# Side-chain swaps in a minibinder against bacterial NADH dehydrogenase

The target is a bacterial NADH dehydrogenase.

Target sequence: MSDLRKIDSIIARYEKSEESLLAVLQDLQREFNYVPKEGIIRLSQAMDVPLSKIYAMGTFYKALSLNPRGRHVIKVCTGTACHLKGAGLMVEAIERDLNVRCGETTQDKNFTLETVNCVGACAMSPVVVVGDDYHGHISPSKVTDTIKKYRQ

Starting binder sequence: GNKRYRKILKEIENFLKFIKKKKKKFKKKYGEDSEEYQYIKIFEKNIENLLKRYKKKKGDDEDFEEEFRKLRRLFFRFFEDEYDEYVKR

The predicted pose of the binder on its target:
Amino acid sequence: MSDLRKIDSIIARYEKSEESLLAVLQDLQREFNYVPKEGIIRLSQAMDVPLSKIYAMGTFYKALSLNPRGRHVIKVCTGTACHLKGAGLMVEAIERDLNVRCGETTQDKNFTLETVNCVGACAMSPVVVVGDDYHGHISPSKVTDTIKKYRQ
Amino acid sequence: GNKRYRKILKEIENFLKFIKKKKKKFKKKYGEDSEEYQYIKIFEKNIENLLKRYKKKKGDDEDFEEEFRKLRRLFFRFFEDEYDEYVKR
Repeated sequence: MSDLRKIDSIIARYEKSEESLLAVLQDLQREFNYVPKEGIIRLSQAMDVPLSKIYAMGTFYKALSLNPRGRHVIKVCTGTACHLKGAGLMVEAIERDLNVRCGETTQDKNFTLETVNCVGACAMSPVVVVGDDYHGHISPSKVTDTIKKYRQ
Repeated sequence: GNKRYRKILKEIENFLKFIKKKKKKFKKKYGEDSEEYQYIKIFEKNIENLLKRYKKKKGDDEDFEEEFRKLRRLFFRFFEDEYDEYVKR
């Protein structure tokens, strides 16, 4: 199914109402791992809502991202417990393995690497998240093998 | 005040002129049925609507300036290659 067909099919699940906007944006985020700009414009047309309102929602909610990202988003926890257990070394190992800097997307667009603050998952530290999959108690030597599972 | 109103009004009008000029070029380059031409027409409509509302209220609501900035930012996410031409003006 083409990206435009997927976008239109997601929008079609919902009634023409401003109350549907967030639900559509969340479904787009889940489908594409970001909110495509084409989704913003088609949602605006379908729901008869100004572009600026939809854009504002996409930038306001932290769960939504308007930037294209890699197929798999790797998040390295850098909270206090994870920092003490070598989160910096984890980031460096991943950067070397994927030939990418933190904040960037690999050239093949398979991975995006970011850091996140730990929000109370210290018992799992060090934590690396790939997509929706949490990998606790992970080491720099082991993270390369873990990431390899997501290569195509 | 009146100085701020006229400054923002001029910024919106200049951006709309830029969009109208690019719309003509997009029609020639991509064709009337292209997504690029259809998308730029949608931006034109949104900016025209904003301009009308801004004039009607004389910029009385600070939300108009923020709405304009959001529309302009979104426009250049769609048409990144056009940004350098815009800022050179």

All structures and changes in binding described here are computational predictions that have not been confirmed by measurement.

## E35F + R73K

The variant E35F + R73K is computed to be unfavorable relative to the starting design. Binder E35, on helix 2, only grazes target L4 and R42, while binder R73, on helix 3, rests against target Y55. The variant has no reliable bound arrangement, so its contacts are unknown. Phenylalanine removes a negative charge near a target arginine, and lysine lacks the flat guanidinium group that can lie against a tyrosine ring. Either change could be responsible, and the starting design remains the incumbent.

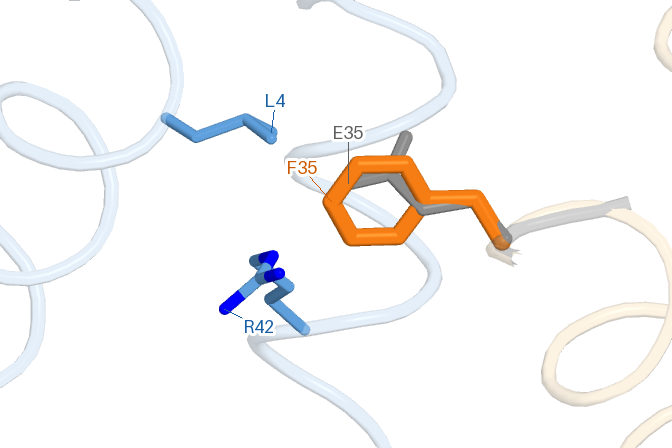
The E35F swap, with the old side chain in gray, the new one in orange, and target L4 and R42 in blue. Dashes in these pictures mark polar contacts in a single prediction; the text goes by what most predictions agree on, which may be fewer bonds.

## F43Y + K70R

Together, F43Y + K70R are computed to be unfavorable. In the incumbent, F43 on helix 2 contacts target L51, and K70 on helix 3 lies along target Y55 and A56. After the swaps, the binder cannot be placed with confidence. A hydroxyl added beside a leucine and a bulkier charged group near the tyrosine are both plausible liabilities, but the pair does not separate them. Neither is kept.

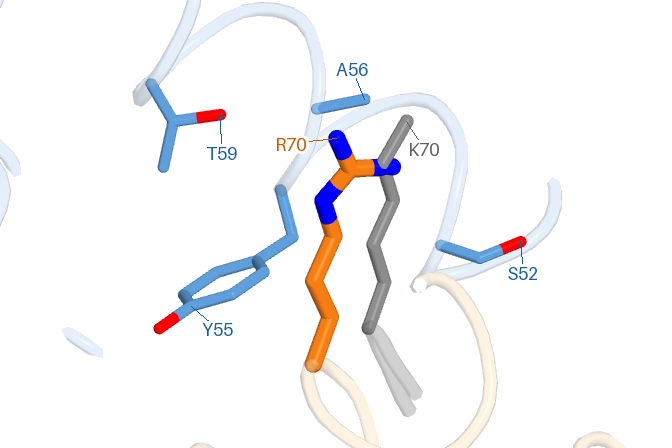
The K70R swap beside target S52, Y55, A56 and T59.

## L74F

The single swap L74F is computed to be favorable. From helix 3, the binder's leucine touches target I40 and Y55. Phenylalanine keeps both partners and also reaches target K37, I41 and L51. Elsewhere, binder F43 gains contact with target I41 and binder F78 with target E38, while binder L71 parts from target S52.

The larger ring probably fills a mostly nonpolar surface that leucine covers only in part, spanning the target's aliphatic side chains and its tyrosine. The L74F variant becomes the incumbent.

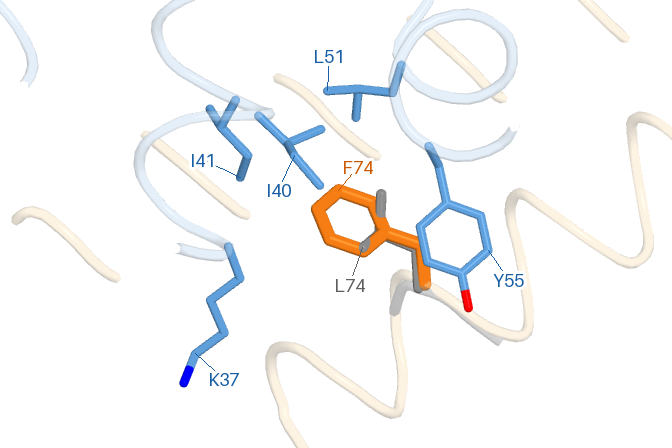
The L74F swap among target K37, I40, I41, L51 and Y55.

## I42L

Against this incumbent, I42L is computed to be strongly unfavorable. Binder I42 projects from helix 2 onto target I41, Q45 and L51, and no dependable complex emerges with leucine in its place. The two residues are isomers of similar hydrophobicity, which suggests that the site is sensitive to shape. Isoleucine branches at the carbon nearest the backbone, whereas leucine branches one carbon farther out. Isoleucine stays.

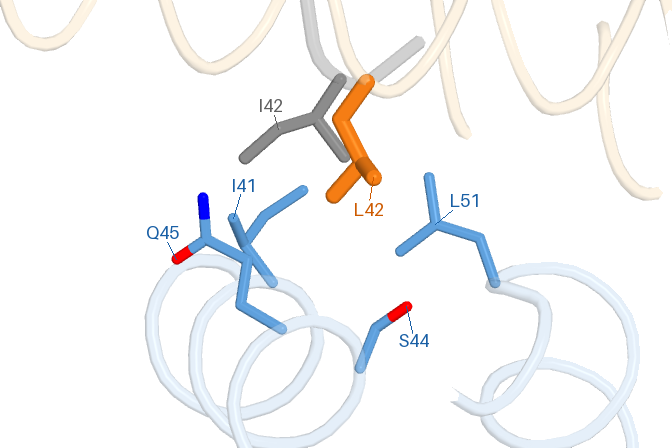
The I42L swap with target I41, S44, Q45 and L51.

## F74L + R77L

For F74L + R77L, the computed effect is unfavorable. Returning binder position 74 to leucine preserves contact with target I40, L51 and Y55 but gives up K37 and I41. Binder R77, also on helix 3, lies against target L66 and hydrogen-bonds to its backbone and to target N67. Leucine there merely brushes target K37, L66 and N67. In addition, binder F43 loses target I41, and binder L71 regains target S52.

The result agrees with the earlier advantage of phenylalanine at position 74, although the lost hydrogen bonds may also contribute. The incumbent is unchanged.

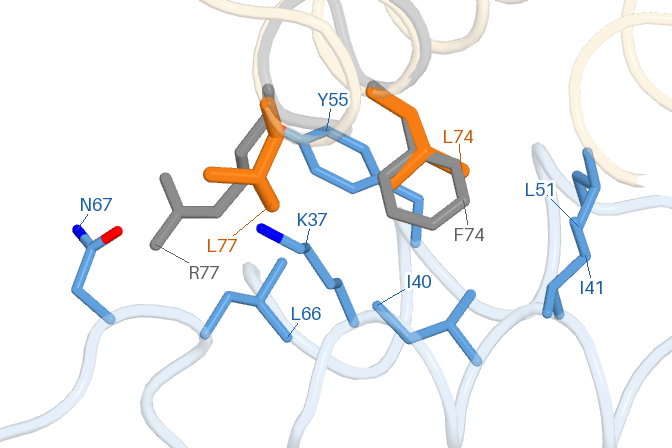
The F74L + R77L swaps with target K37, I40, I41, L51, Y55, L66 and N67.

## L71A

L71A is computed to be highly unfavorable and is discarded. Binder L71, on helix 3, sits against target L51, a residue also contacted by binder I42, F43, N46 and F74. The alanine variant has no well-defined position on the target. A methyl group probably leaves a gap in this enclosure, and it may also loosen the packing between the binder's own helices.

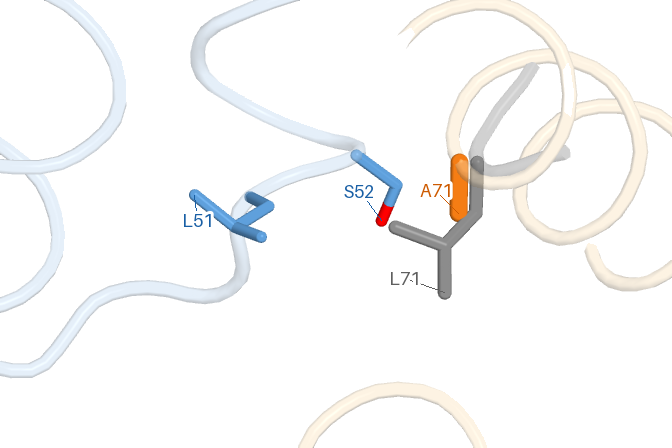
The L71A swap near target L51 and S52, with the variant superimposed on the earlier design's pose.

## I42M

With I42M, the computed change is strongly unfavorable. Isoleucine at this binder position meets target I41, Q45 and L51, but the methionine model is too uncertain to assign contacts. Methionine is nonpolar, yet longer, unbranched and more flexible. Taken with I42L, the result suggests that hydrophobicity alone is insufficient and that the compact shape of isoleucine matters. The incumbent stands.

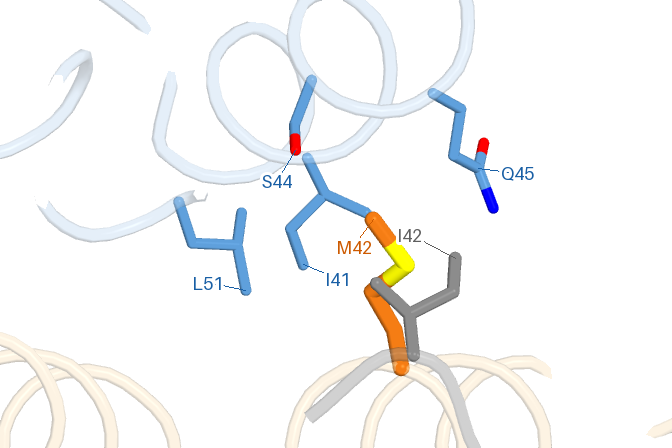
The I42M swap beside target I41, S44, Q45 and L51.

## F43L

The F43L variant is computed to be unfavorable by a wide margin. The ring of binder F43 lies against target I41 and L51, and the variant lacks a trustworthy binding mode. Leucine preserves the nonpolar character but has less reach and no flat face, so it may be unable to span those target side chains. The swap is not retained.

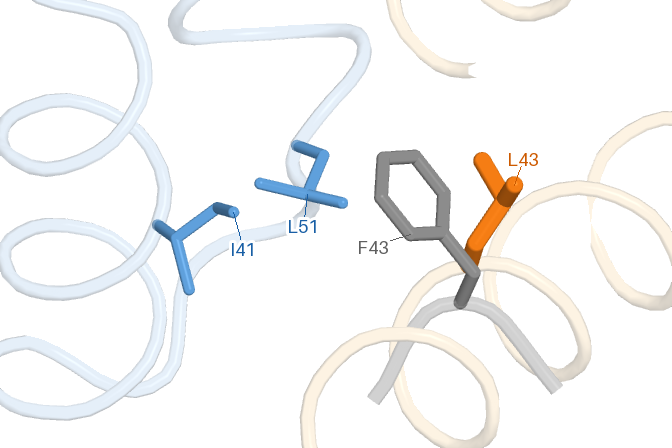
The F43L swap with target I41 and L51.

## F78H

F78H is computed to be strongly unfavorable. On helix 3, binder F78 covers target K37, E38 and I41, whereas the histidine variant cannot be positioned reliably. Although the target's lysine and glutamate are charged at their tips, their carbon stems can form a nonpolar surface with the isoleucine. A smaller, more polar ring probably suits that surface less well, and phenylalanine is kept.

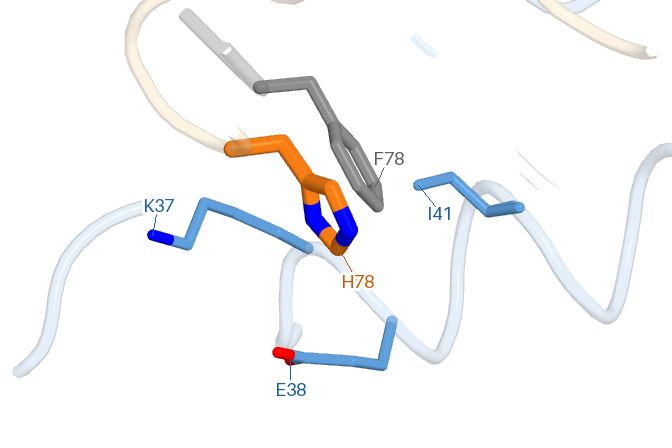
The F78H swap next to target K37, E38 and I41.

## Y39R

The computed outcome of Y39R is highly unfavorable. Binder Y39, on helix 2, rests on target E38 and I41 and forms a hydrogen bond with target R42. No credible complex is obtained with arginine. In principle it could pair with target E38, but it also removes the aromatic ring and brings positive charge near target R42. Those costs plausibly dominate, and the incumbent keeps its tyrosine.

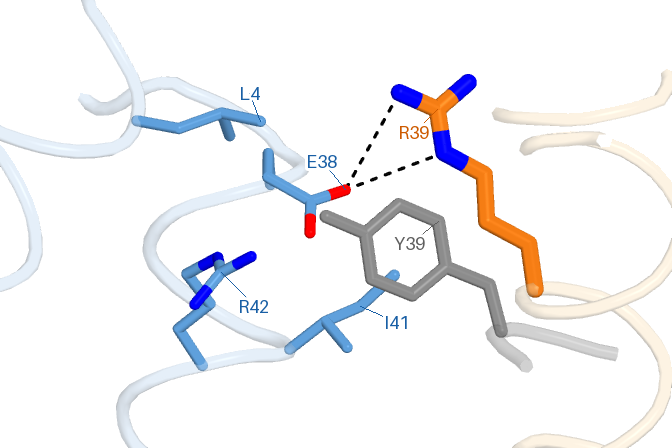
The Y39R swap with target L4, E38, I41 and R42.

## F43Y

On its own, F43Y is computed to be strongly unfavorable. The phenylalanine contacts target I41 and L51, and adding a hydroxyl leaves the binder's placement unresolved. Neither target side chain can form a hydrogen bond, so the hydroxyl may be buried without a partner or may simply not fit. Together with F43L, this points to a site that favors a large but wholly nonpolar ring. The variant is set aside.

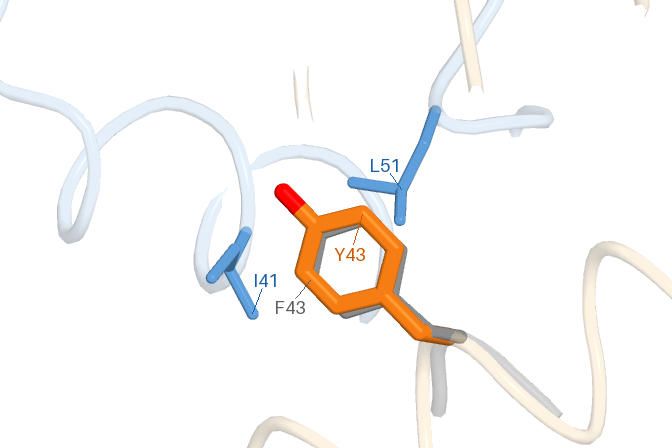
The F43Y swap alongside target I41 and L51.

## I42M + F74K

The combination I42M + F74K is computed to be highly unfavorable. In the incumbent, I42 meets target I41, Q45 and L51, and F74 meets target K37, I40, I41, L51 and Y55. The variant's contacts cannot be established. Lysine would put a charge into a largely nonpolar patch, close to the like charge of target K37. However, I42M alone already carries a large predicted penalty, so the share due to lysine is unknown. Both swaps are dropped.

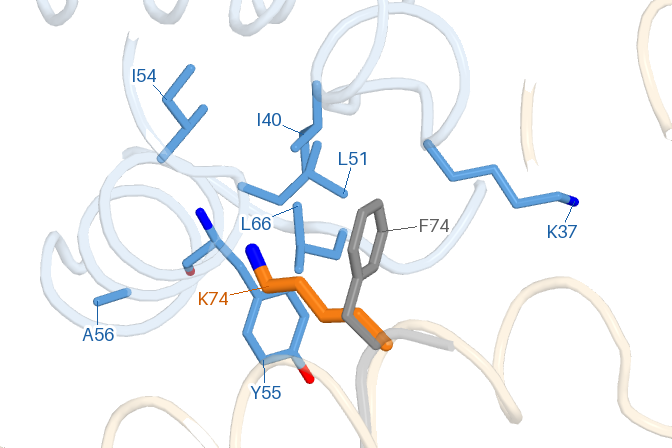
The F74K swap, overlaid on the earlier design's pose, with target K37, I40, L51, I54, Y55, A56 and L66.

## F43Y + N46Y

For F43Y + N46Y, the result is computed to be strongly unfavorable. Binder F43 contacts target I41 and L51. One turn along helix 2, binder N46 touches target L51 and hydrogen-bonds to its backbone. The variant yields no convincing bound structure. A tyrosine at position 46 is probably too long to reproduce the backbone bond, but F43Y could account for the outcome by itself. The incumbent still carries only L74F.

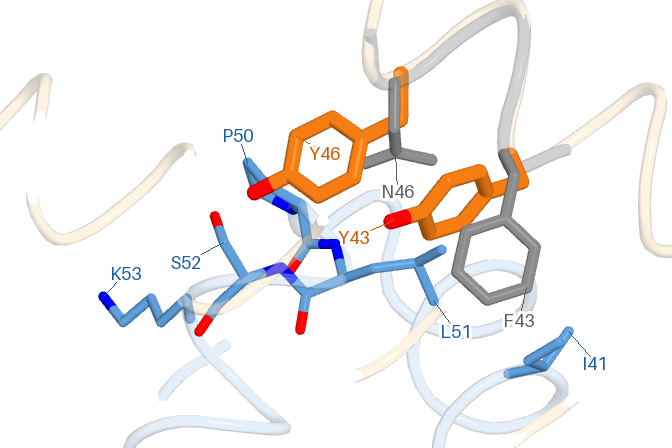
The F43Y + N46Y swaps, placed on the earlier design's pose, with target I41, P50, L51, S52 and K53.

## K70N

K70N is computed to be favorable. Binder K70 lies along target Y55 and A56, whereas the shorter asparagine touches only Y55. Binder F43 also loses its contact with target I41, so the contacts do not explain the gain. One possibility is that a small neutral side chain is easier to accommodate here than a long, flexible cation. The variant, carrying L74F + K70N, becomes the incumbent.

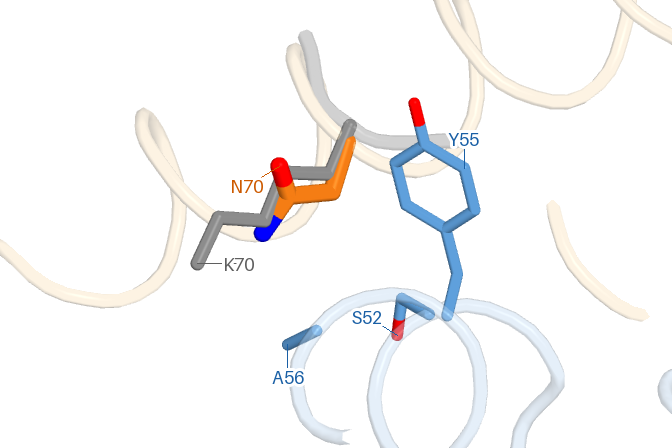
The K70N swap beside target S52, Y55 and A56.

## Q38R + R77E

The paired swaps Q38R + R77E are computed to be favorable. Binder Q38, on helix 2, has no persistent target contact, and its arginine replacement sits near the like charge of target R42. Binder R77 touches target L66 and hydrogen-bonds to target N67. Glutamate instead lies against target K37 and Y55 and forms a hydrogen bond with that tyrosine. Binder F43 recovers target I41, and the hydrogen bond from binder Y39 to target R42, seen in an earlier model, reappears.

Glutamate seems chemically suited to a site with a lysine and a tyrosine hydroxyl, whereas neighboring arginines offer no obvious benefit. Neither swap is tested alone, however, so the gain belongs to the pair. Both pass into the new incumbent.

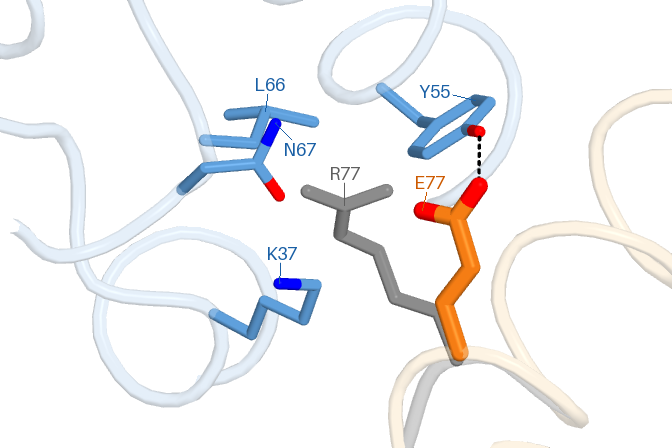
The R77E swap with target K37, Y55, L66 and N67.

## E36D

E36D is computed to be essentially neutral. Neither glutamate nor aspartate at this position on binder helix 2 makes lasting contact with the target. Shortening the side chain while preserving its charge presumably leaves the interface undisturbed. The incumbent retains E36.

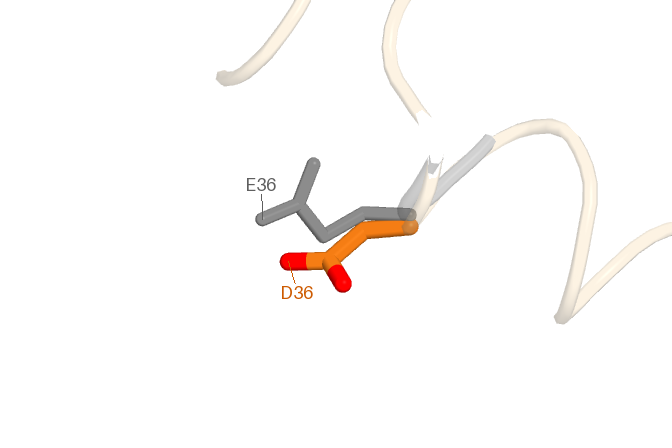
The E36D swap, with no target residue near enough to be drawn.

## I42L + R73M

The variant I42L + R73M is computed to be strongly unfavorable. Like isoleucine, leucine at binder position 42 contacts target I41, Q45 and L51, and methionine at position 73 keeps the arginine's contact with target Y55. The visible loss lies elsewhere, in the hydrogen bond from binder E67 to target S52.

The local contacts do not explain so large an effect. Given the earlier result for I42L alone, leucine may reach the same neighbors with a poorer fit, although a contribution from R73M cannot be excluded. Neither swap is adopted.

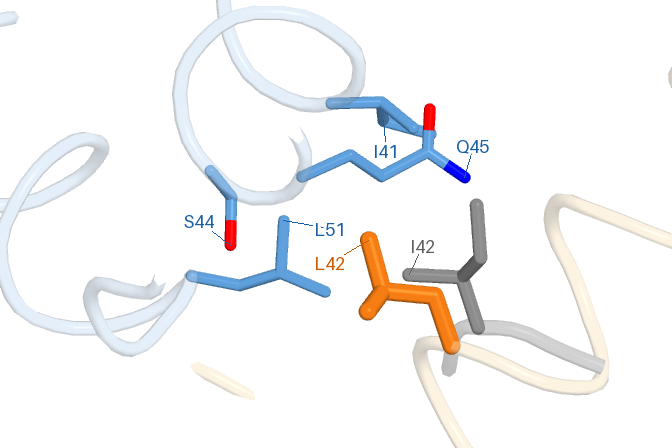
The I42L swap among target I41, S44, Q45 and L51.

## Q38R + K70N + L74F + R77E

The best design overall carries Q38R + K70N + L74F + R77E. It is computed to be far more favorable than the starting design, and its interface is modelled with confidence.

Final binder sequence: GNKRYRKILKEIENFLKFIKKKKKKFKKKYGEDSEEYRYIKIFEKNIENLLKRYKKKKGDDEDFEEEFRNLRRFFFEFFEDEYDEYVKR

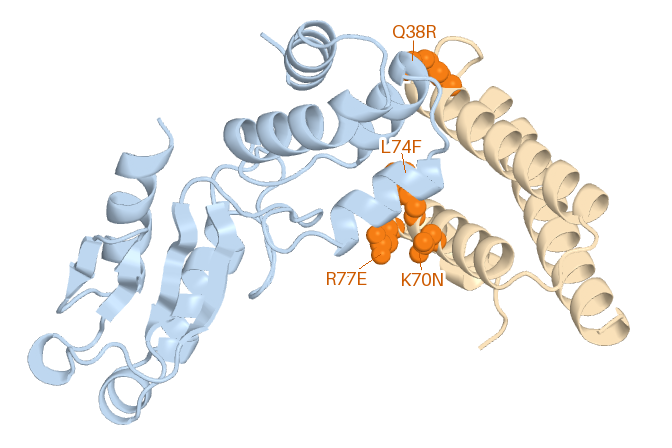
The whole final complex, with the target in pale blue, the binder in pale orange, and the side chains of Q38R + K70N + L74F + R77E as orange spheres.

The predictions favor a closely fitted nonpolar core, presented by binder helices 2 and 3 to target I40, I41, L51 and Y55. Phenylalanine at binder position 74 spans this patch and is preferred to leucine. Around it, single swaps support isoleucine at 42, phenylalanine at 43 and 78, the bulk of leucine at 71, and tyrosine at 39, which combines ring packing with a hydrogen bond to target R42.

Polar residues border this core. Binder N46 hydrogen-bonds to the backbone of target L51, binder E67 to target S52, and binder E77 to target Y55, while binder E35 forms a salt bridge with target R42 and binder R73 rests on target Y55. None of these is tested in isolation, and E77 is supported only in company with R38. At binder position 70, neutral asparagine is favored over lysine.

The predictions argue against shrinking the core side chains or adding polarity or charge to them. Even conservative swaps, such as leucine or methionine at binder position 42 and tyrosine at 43, are best avoided, because this target appears to select for side-chain shape as well as hydrophobicity.